Researcher: How can an antibody grip a surface where charged side chains lie among aromatic rings and exposed backbone? The target is a pyridoxamine 5'-phosphate oxidase-like protein from Actinomycetes.

Target sequence: MISLDTLALQRTVLLETRKRDGSWVATPVSIVADAGRAYFRSYDAAGKAKRLRNFPQVRVAPCTMRGRPTGPAVAGSARLLSDEEAAPVRRMLAAKHPVLHGRLVPALHRRKGWTTLHYELTLEPS

Starting Fv: VH: QVQLVESGGGVVQPGGSLRLSCAASGFISSNDFMHWVRQVPGKGLEWVAIISLPNGNKYYADSVQGRFTISRDNSKKTLFLRMNSLRAEDTAVYYCAKDSLRTLGFDYWGQGTLVTVSS VL: DIQMTQSPSTLSASVGDRVTITCRASQGISDYLAWYQQKPGKAPKLLIYKATSLQSGVPSRFSGSGSGTEFTLTITSLQPEDFATYYCQQYSSPPTFGQGTKVEIK

Here is the predicted structure of the unmutated complex.
């Protein structure tokens, strides 16, 4: 069973989300962990944000930089964070990837008018 | 450990209606999804419908959209398929099935119930 | 709509043989593929999920490989109980199944 600590060593993990028709999509997401809790982000208009509104049940797997899974997926759920809850998560994500993604990606999103959503990831116990 | 048992199959005339039931026993997670899958005797398998146990969202194959309704009772232990405007091509063995977050495949199936649409 | 095509449609084999069944998807499905075994009068039984993972209780002589559009189910030493029909199924879109491969004695 892959633990939260092991997944959090990854810069990116593979998040599997479920479409309305029951089928599954895998997308890479940035992950951070703090005090035994895990978090990830997604764009408001992105397909995964829509899928998570429909079904909060997810699977998460370790992956290569290109998104190929390198280990078994574990089941979990995603909870949308409030703006107040998201603030420290934004700082943790920026700190974990400070160079291009900590500064350039958020600036690009603001210029395009995209809203970024943040989620708490809870893994099912084994 | 999970067992699924279908009932309600039989012979009906074209244009008729029938309701299938699937009784579940054993552990069913509130996060599970339930499906109907059918098979013409001696032929291949066709997925029919899905219902999400968490929120009741439903989706149907194009071949049955508007004619079939998937539902469940309040306990979430009994799954139904209401079939209206039945056609000859709806003749099949109907299975209920459960997926899981572990496999994403159909890891539990019932033994099926036969529906024959014949004049 | 993603179509799944299996080959061969029928395969004759003896106990002890190595058999290989292939499944092709009309579009990329990553590893969202399952294999099922079905015996006459019975429901399908899950053998392989996520293209390569062995379901609990399934003998290790069964294995799956492939990703994208081409997938293979292999039985390394066919046993009497393995004579059955095998189906692949994708779940990258609304589920679709291959037409089946019947494995027969001889």
């Amino acid at each position: 069973m892959i633990s939260l600590d092991t997944l959090a060593l990854q810069r990116t993990v593979l998040l599997e989300t479920r479409k309305r028709d029951g089928s599954w999509v895998a997308t890479p997401v940035s992950i951070v962990a703090d005090a035994g809790r895990a978090y990830f982000r997604s764009y408001d208009a992105a397909g995964k944000a829509k899928r998570l509104r429909n079904f909060p049940q997810v699977r998460v797997a370790p992956c290569t930089m290109r998104g190929r899974p390198t280990g078994p997926a574990v089941a979990g759920s995603a909870r949308l964070l409030s703006d107040e809850e998201a603030a420290p998560v934004r700082r943790m994500l920026a700190a974990k990837h400070p160079v291009l993604h900590g500064r350039l990606v958020p600036a690009l999103h603001r210029r395009k008018g995209w809203t970024t959503l943040h989620y708490e990831l809870t893994l099912e116990p084994s | 450990q999970v067992q699924l048992v279908e009932s309600g199959g039989g012979v009906v005339q074209p244009g008729g209606s029938l309701r299938l039931s699937c009784a579940a026993s054993g552990f069913i997670s509130s996060n599970d999804f339930m499906h109907w899958v059918r098979q013409v005797p001696g032929k291949g398998l066709e997925w029919v419908a899905i219902i999400s146990l968490p929120n009741g969202n439903k989706y149907y194959a194009d071949s049955v959209q508007g004619r079939f309704t998937i539902s469940r009772d309040n306990s979430k232990k009994t799954l139904f398929l209401r079939m209206n405007s039945l056609r000859a091509e709806d003749t099949a063995v109907y299975y209920c099935a459960k997926d899981s977050l572990r496999t994403l495949g159909f890891d539990y199936w019932g033994q099926g119930t036969l529906v024959t649409v014949s004049s | 709509d993603i179509q799944m095509t299996q080959s061969p449609s029928t395969l004759s084999a003896s106990v002890g043989d190595r058999v290989t069944i292939t499944c092709r998807a009309s579009q990329g499905i990553s590893d969202y593929l399952a294999w099922y075994q079905q015996k006459p009068g019975k429901a399908p039984k899950l053998l392989i999920y996520k293209a390569t993972s062995l379901q609990s209780g399934v003998p290790s002589r069964f294995s799956g490989s492939g990703s994208g559009t081409e997938f293979t189910l292999t039985i390394t030493s066919l046993q009497p109980e393995d004579f059955a029909t095998y189906y692949c199924q994708q779940y990258s879109s609304p589920p679709t199944f291959g037409q089946g491969t019947k494995v027969e004695i001889k």

Modeller: The structures here are computed, and every effect on binding is a prediction drawn from them. Numbering runs sequentially along each chain. Antibody residues carry VH or VL, and all others are the target's. Each mutant is compared with the parent, the best design so far.

Researcher: What about VH N31L with VH L104P? The asparagine hydrogen-bonds to Q57, and the leucine lies against W24 and R59.

Modeller: Predicted binding is improved, and this becomes the parent. VH L31 bonds to Q57 through its backbone and also reaches G76, S77 and E124, while VH P104 retains only R59. The broader coverage at VH 31 may outweigh the lost W24 contacts.

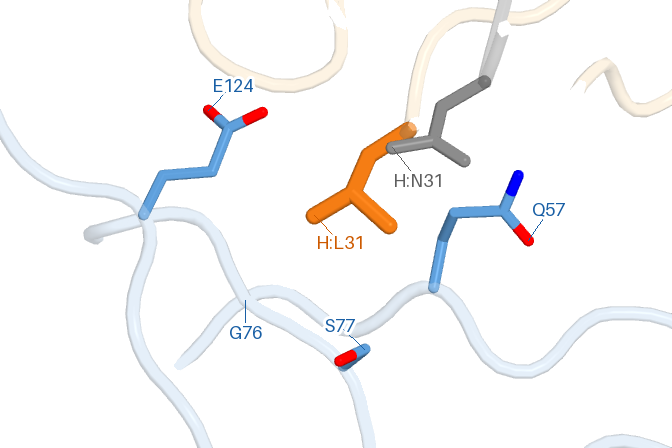
VH N31L beside Q57, G76, S77 and E124, with the old side chain gray, the new one orange and the target blue. Only one of the repeated predictions is pictured each time, with dashes for its possible hydrogen bonds; the text follows the consensus of the predictions, so the two can differ.

Researcher: And VH S29R with VH L101E? The serine hydrogen-bonds to E124. The leucine touches W24, Q57, R59 and A75, with a backbone bond to R59.

Modeller: Predicted binding is sharply reduced, and the model cannot place the antibody reliably. Burying a carboxylate where leucine fits could be costly, though the arginine may share the blame.

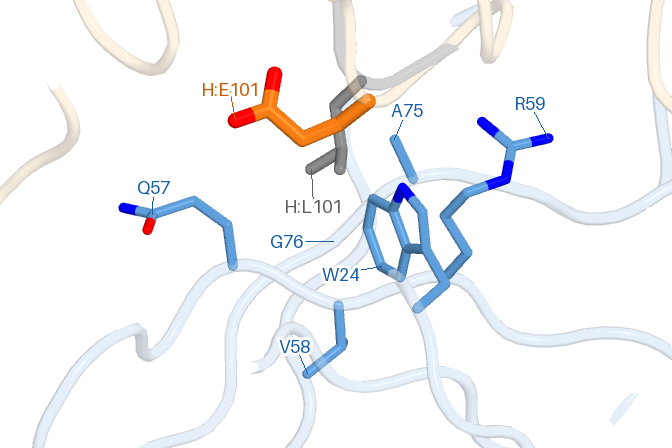
VH L101E among W24, Q57, R59 and A75.

Researcher: Take VH P54L with VL P94A. These prolines rest on Q57 and D21, respectively.

Modeller: The pair improves predicted binding and is kept. VH L54 covers P56 as well as Q57, and VL A94 adds a backbone hydrogen bond to D21. Unlike proline, alanine has an amide hydrogen to donate, which plausibly helps.

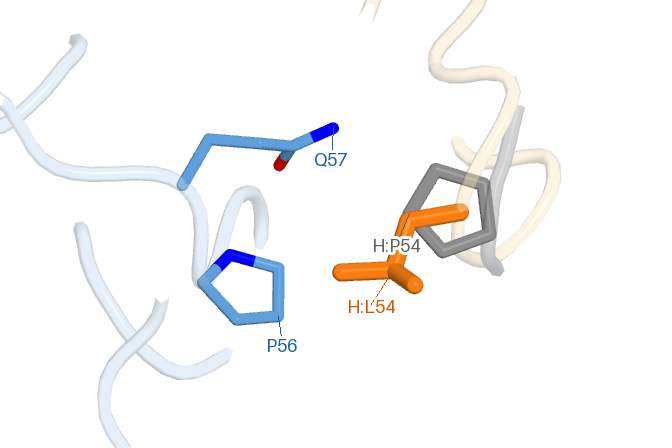
VH P54L next to P56 and Q57.

Researcher: What of VH I50L with VL P95A? The isoleucine meets F55, and the proline only grazes D21.

Modeller: Predicted binding is improved, so both carry forward. VH L50 still meets F55, and VL A95 has no consistent target contact. The contacts do not explain the gain.

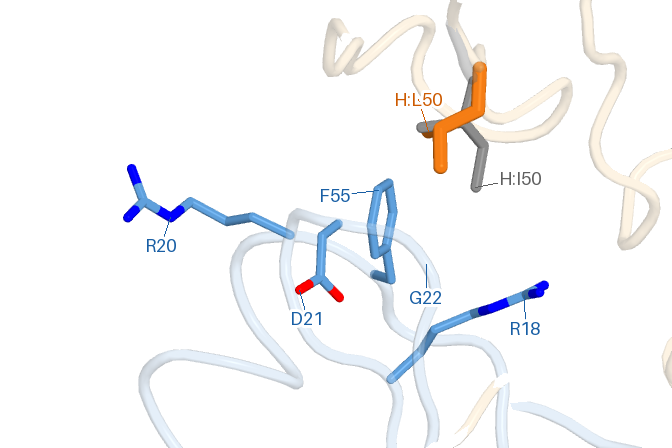
VH I50L near R18, R20, D21 and F55.

Researcher: Consider VH F33R with VH R102N. The phenylalanine sits against R18, F55 and Q57. The arginine forms a salt bridge with E124 and hydrogen bonds involving R59 and P125.

Modeller: There is a large reduction in predicted binding, with no trustworthy pose. Putting a positive charge near R18 and giving up a salt bridge are both plausible causes.

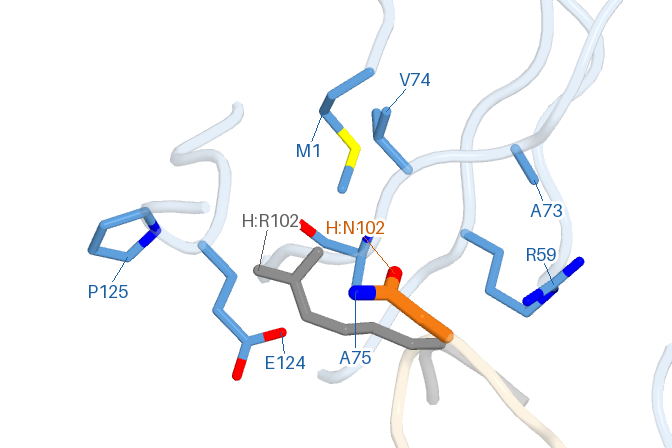
VH R102N superimposed on the parent's pose, near R59, E124 and P125.

Researcher: How about VH L50W with VH P104G? The leucine contacts F55, and the proline contacts R59.

Modeller: Predicted binding is greatly reduced. VH W50 spreads across R18, R20, D21, G22 and F55, but VH N57 loses its hold on N54 and F55, and VH G104 hardly reaches R59. The large ring may displace its neighbours, or glycine may loosen its loop.

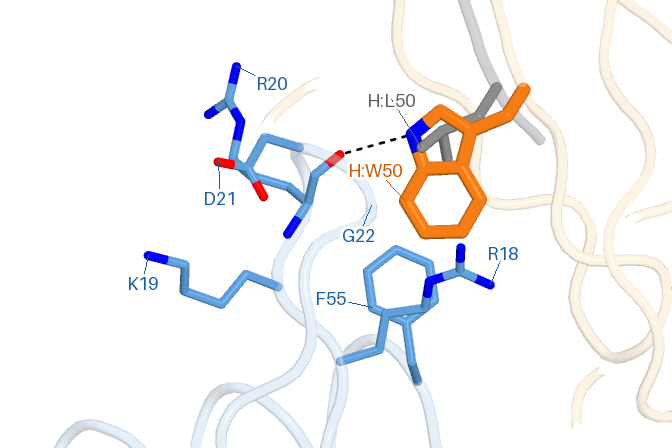
VH L50W alongside R18, R20, D21, G22 and F55.

Researcher: Suppose VH L50R comes with VL S93W. The leucine is on F55, and the serine just brushes D21 and S23.

Modeller: No dependable pose emerges, and predicted binding is much reduced. Arginine would bring charge close to R18 and R20, while tryptophan may be too bulky for the serine's place.

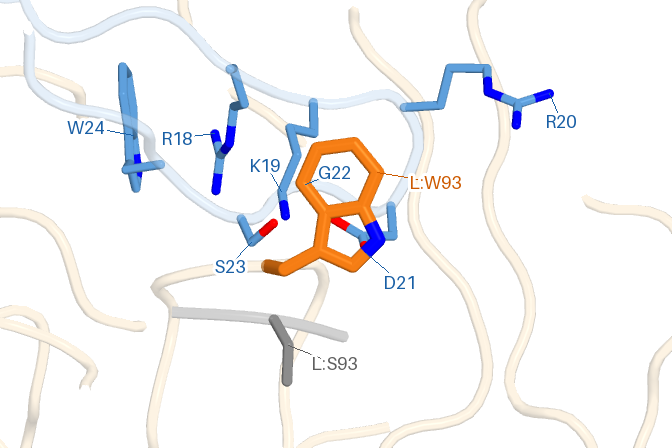
VL S93W overlaid on the parent's pose, near D21, S23 and W24.

Researcher: What happens with VH L31A and VL S92R? The leucine covers Q57, G76 and E124, while the serine skims K19, S23 and W24.

Modeller: Predicted binding is strongly reduced. VH A31 keeps the backbone bond to Q57 but loses the packing, and VL R92 gains no firm contact. That suggests side-chain surface matters at VH 31, although the added charge could also hurt.

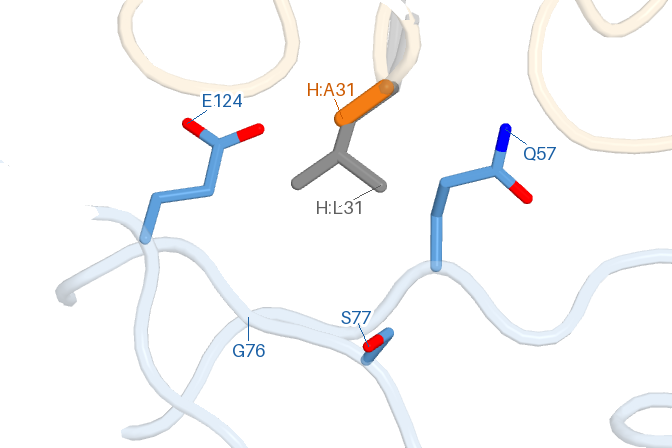
VH L31A with Q57, G76, S77 and E124.

Researcher: And VH D32W with VH R102L? The aspartate lightly touches Q57, and the arginine has its links to R59, E124 and P125.

Modeller: These reduce predicted binding substantially. VH L102 trades those polar links for contact with V74 and A75, and VH W32 adds little. VL Y32 also loses packing and VL K50 its salt bridge to E16, so the disturbance seems to spread across both chains.

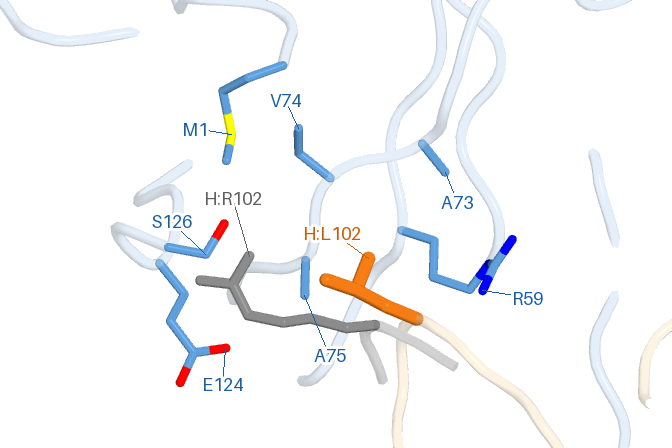
VH R102L near R59, V74, A75 and E124.

Researcher: What about VH L31F with VH L54W? The first leucine lies over Q57, G76 and E124, the second over P56 and Q57.

Modeller: Predicted binding is improved, giving a new parent. VH F31 keeps the backbone bond and extends to S77 and P125, and VH W54 also reaches S77. This patch appears to have room for flat rings, though their contributions cannot be separated.

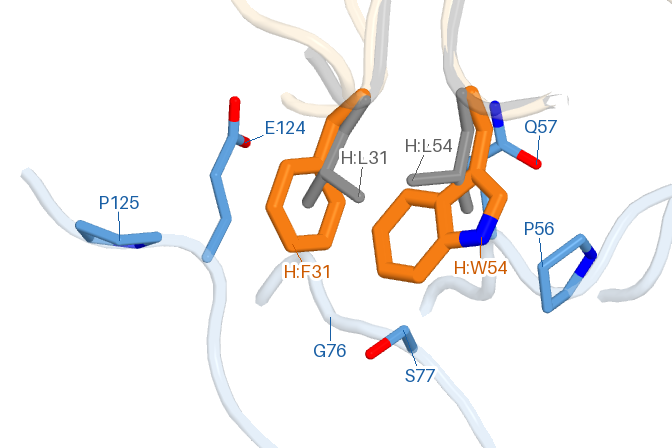
VH L31F and VH L54W around P56, Q57, G76, S77, E124 and P125.

Researcher: Take VH L50F with VL S93R. The leucine now touches D21 and F55, and the serine sits at the fringe of D21 and S23.

Modeller: Here predicted binding is reduced. VH F50 adds G22, and VL R93 stays peripheral, but hydrogen bonds to N54, W24 and D21 disappear. As with tryptophan, a ring at VH 50 may push nearby partners out of alignment.

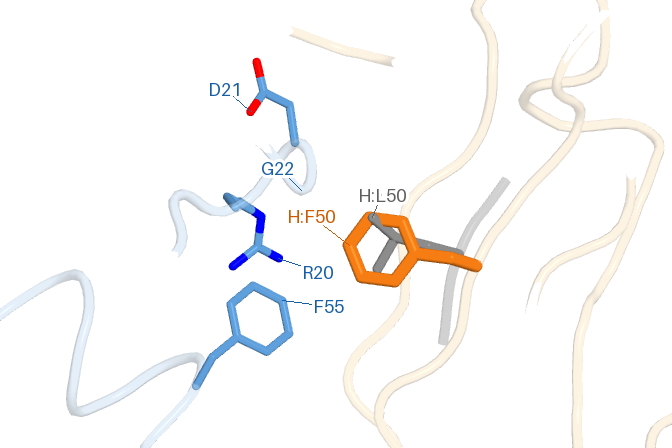
VH L50F beside R20, D21, G22 and F55.

Researcher: How do VL K50Y and VL A94N fare? The lysine pairs with E16 but is close to the like charge of R59. The alanine touches D21 and bonds to it through the backbone.

Modeller: Predicted binding is heavily reduced. VL Y50 packs against E16 and hydrogen-bonds to it, while VL N94 preserves the D21 contacts. A neutral hydrogen bond may be a poor substitute for the salt bridge, even with the repulsion removed.

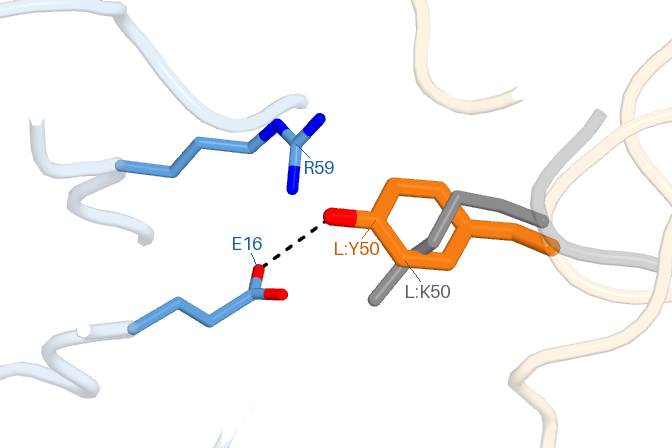
VL K50Y with E16 and R59.

Researcher: Consider VH P104Y with VL S92K. The proline rests against R59, and the serine has glancing contact with K19, S23 and W24.

Modeller: The result is reduced predicted binding. VH Y104 hydrogen-bonds to E16, but the VL K50 salt bridge and the VH R102 backbone bond to R59 are lost. VL K92 finds no firm partner. Tyrosine may be competing with VL K50 for E16.

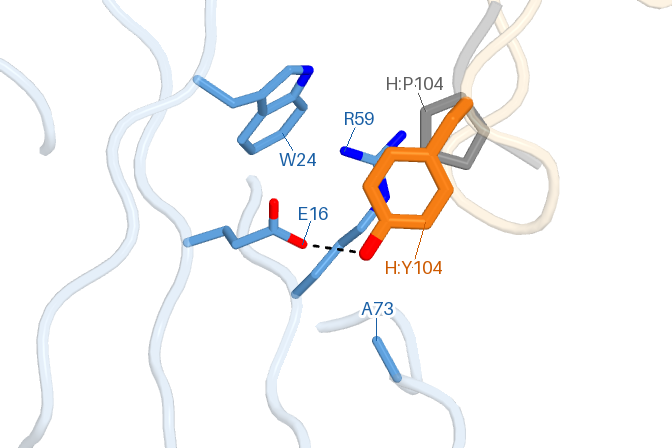
VH P104Y among E16, W24, R59 and A73.

Researcher: And VH S52G with VH T103P? The serine touches F55 and hydrogen-bonds to Q57, while the threonine only just reaches R59.

Modeller: Predicted binding is reduced by a wide margin. Neither new residue holds a stable contact, and the bonds from VH F31 to Q57 and VH S29 to E124 vanish. Losing the hydroxyl or constraining the loop with proline could shift the pose.

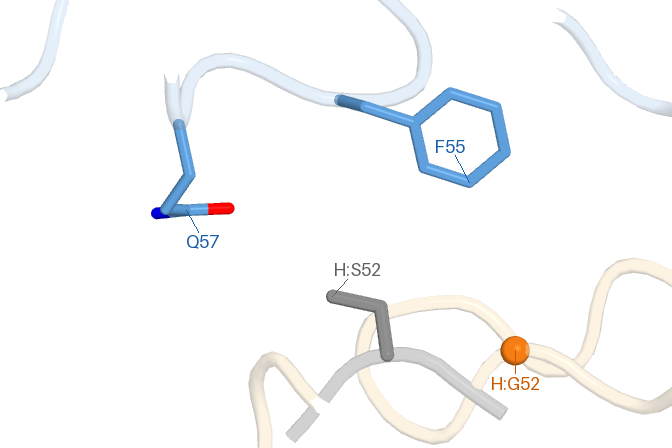
VH S52G near F55 and Q57.

Researcher: Which design comes out best overall?

Modeller: The one carrying VH N31F, I50L, P54W and L104P with VL P94A and P95A. Its predicted binding is greatly improved over the start, and its modelled interface is confident.

Final Fv: VH: QVQLVESGGGVVQPGGSLRLSCAASGFISSFDFMHWVRQVPGKGLEWVALISLWNGNKYYADSVQGRFTISRDNSKKTLFLRMNSLRAEDTAVYYCAKDSLRTPGFDYWGQGTLVTVSS VL: DIQMTQSPSTLSASVGDRVTITCRASQGISDYLAWYQQKPGKAPKLLIYKATSLQSGVPSRFSGSGSGTEFTLTITSLQPEDFATYYCQQYSSAATFGQGTKVEIK

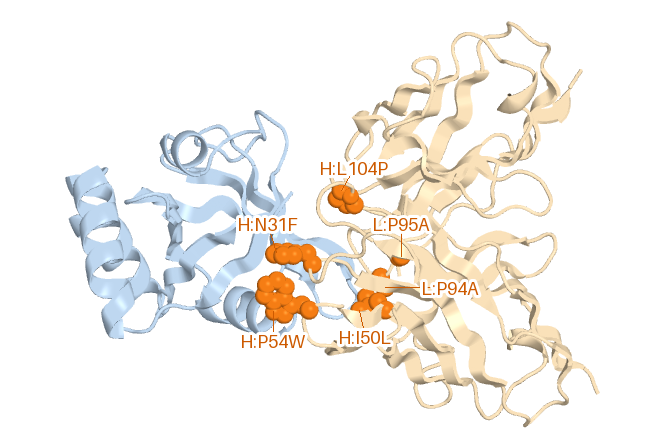
The whole final complex, with the target pale blue, the antibody pale orange and side chains that differ from the start as orange spheres.

Researcher: What does this target want from a binder?

Modeller: The changes come in pairs, so single-position lessons are inferences. The predictions favor large aromatics at VH 31 and VH 54, covering the patch around P56, Q57 and S77. Around F55, they favor phenylalanine at VH 33, a small hydroxyl at VH 52 and a medium aliphatic at VH 50. Near W24 and R59, they favor leucine at VH 101, arginine at VH 102 and compact proline at VH 104.

The favored designs also keep the salt bridges from VL K50 to E16 and VH D99 to R18, plus backbone bonds from VL Y91 to W24 and VL A94 to D21. Avoid rings at VH 50, charges in place of hydrophobic packing, and new contacts that cost established polar bonds.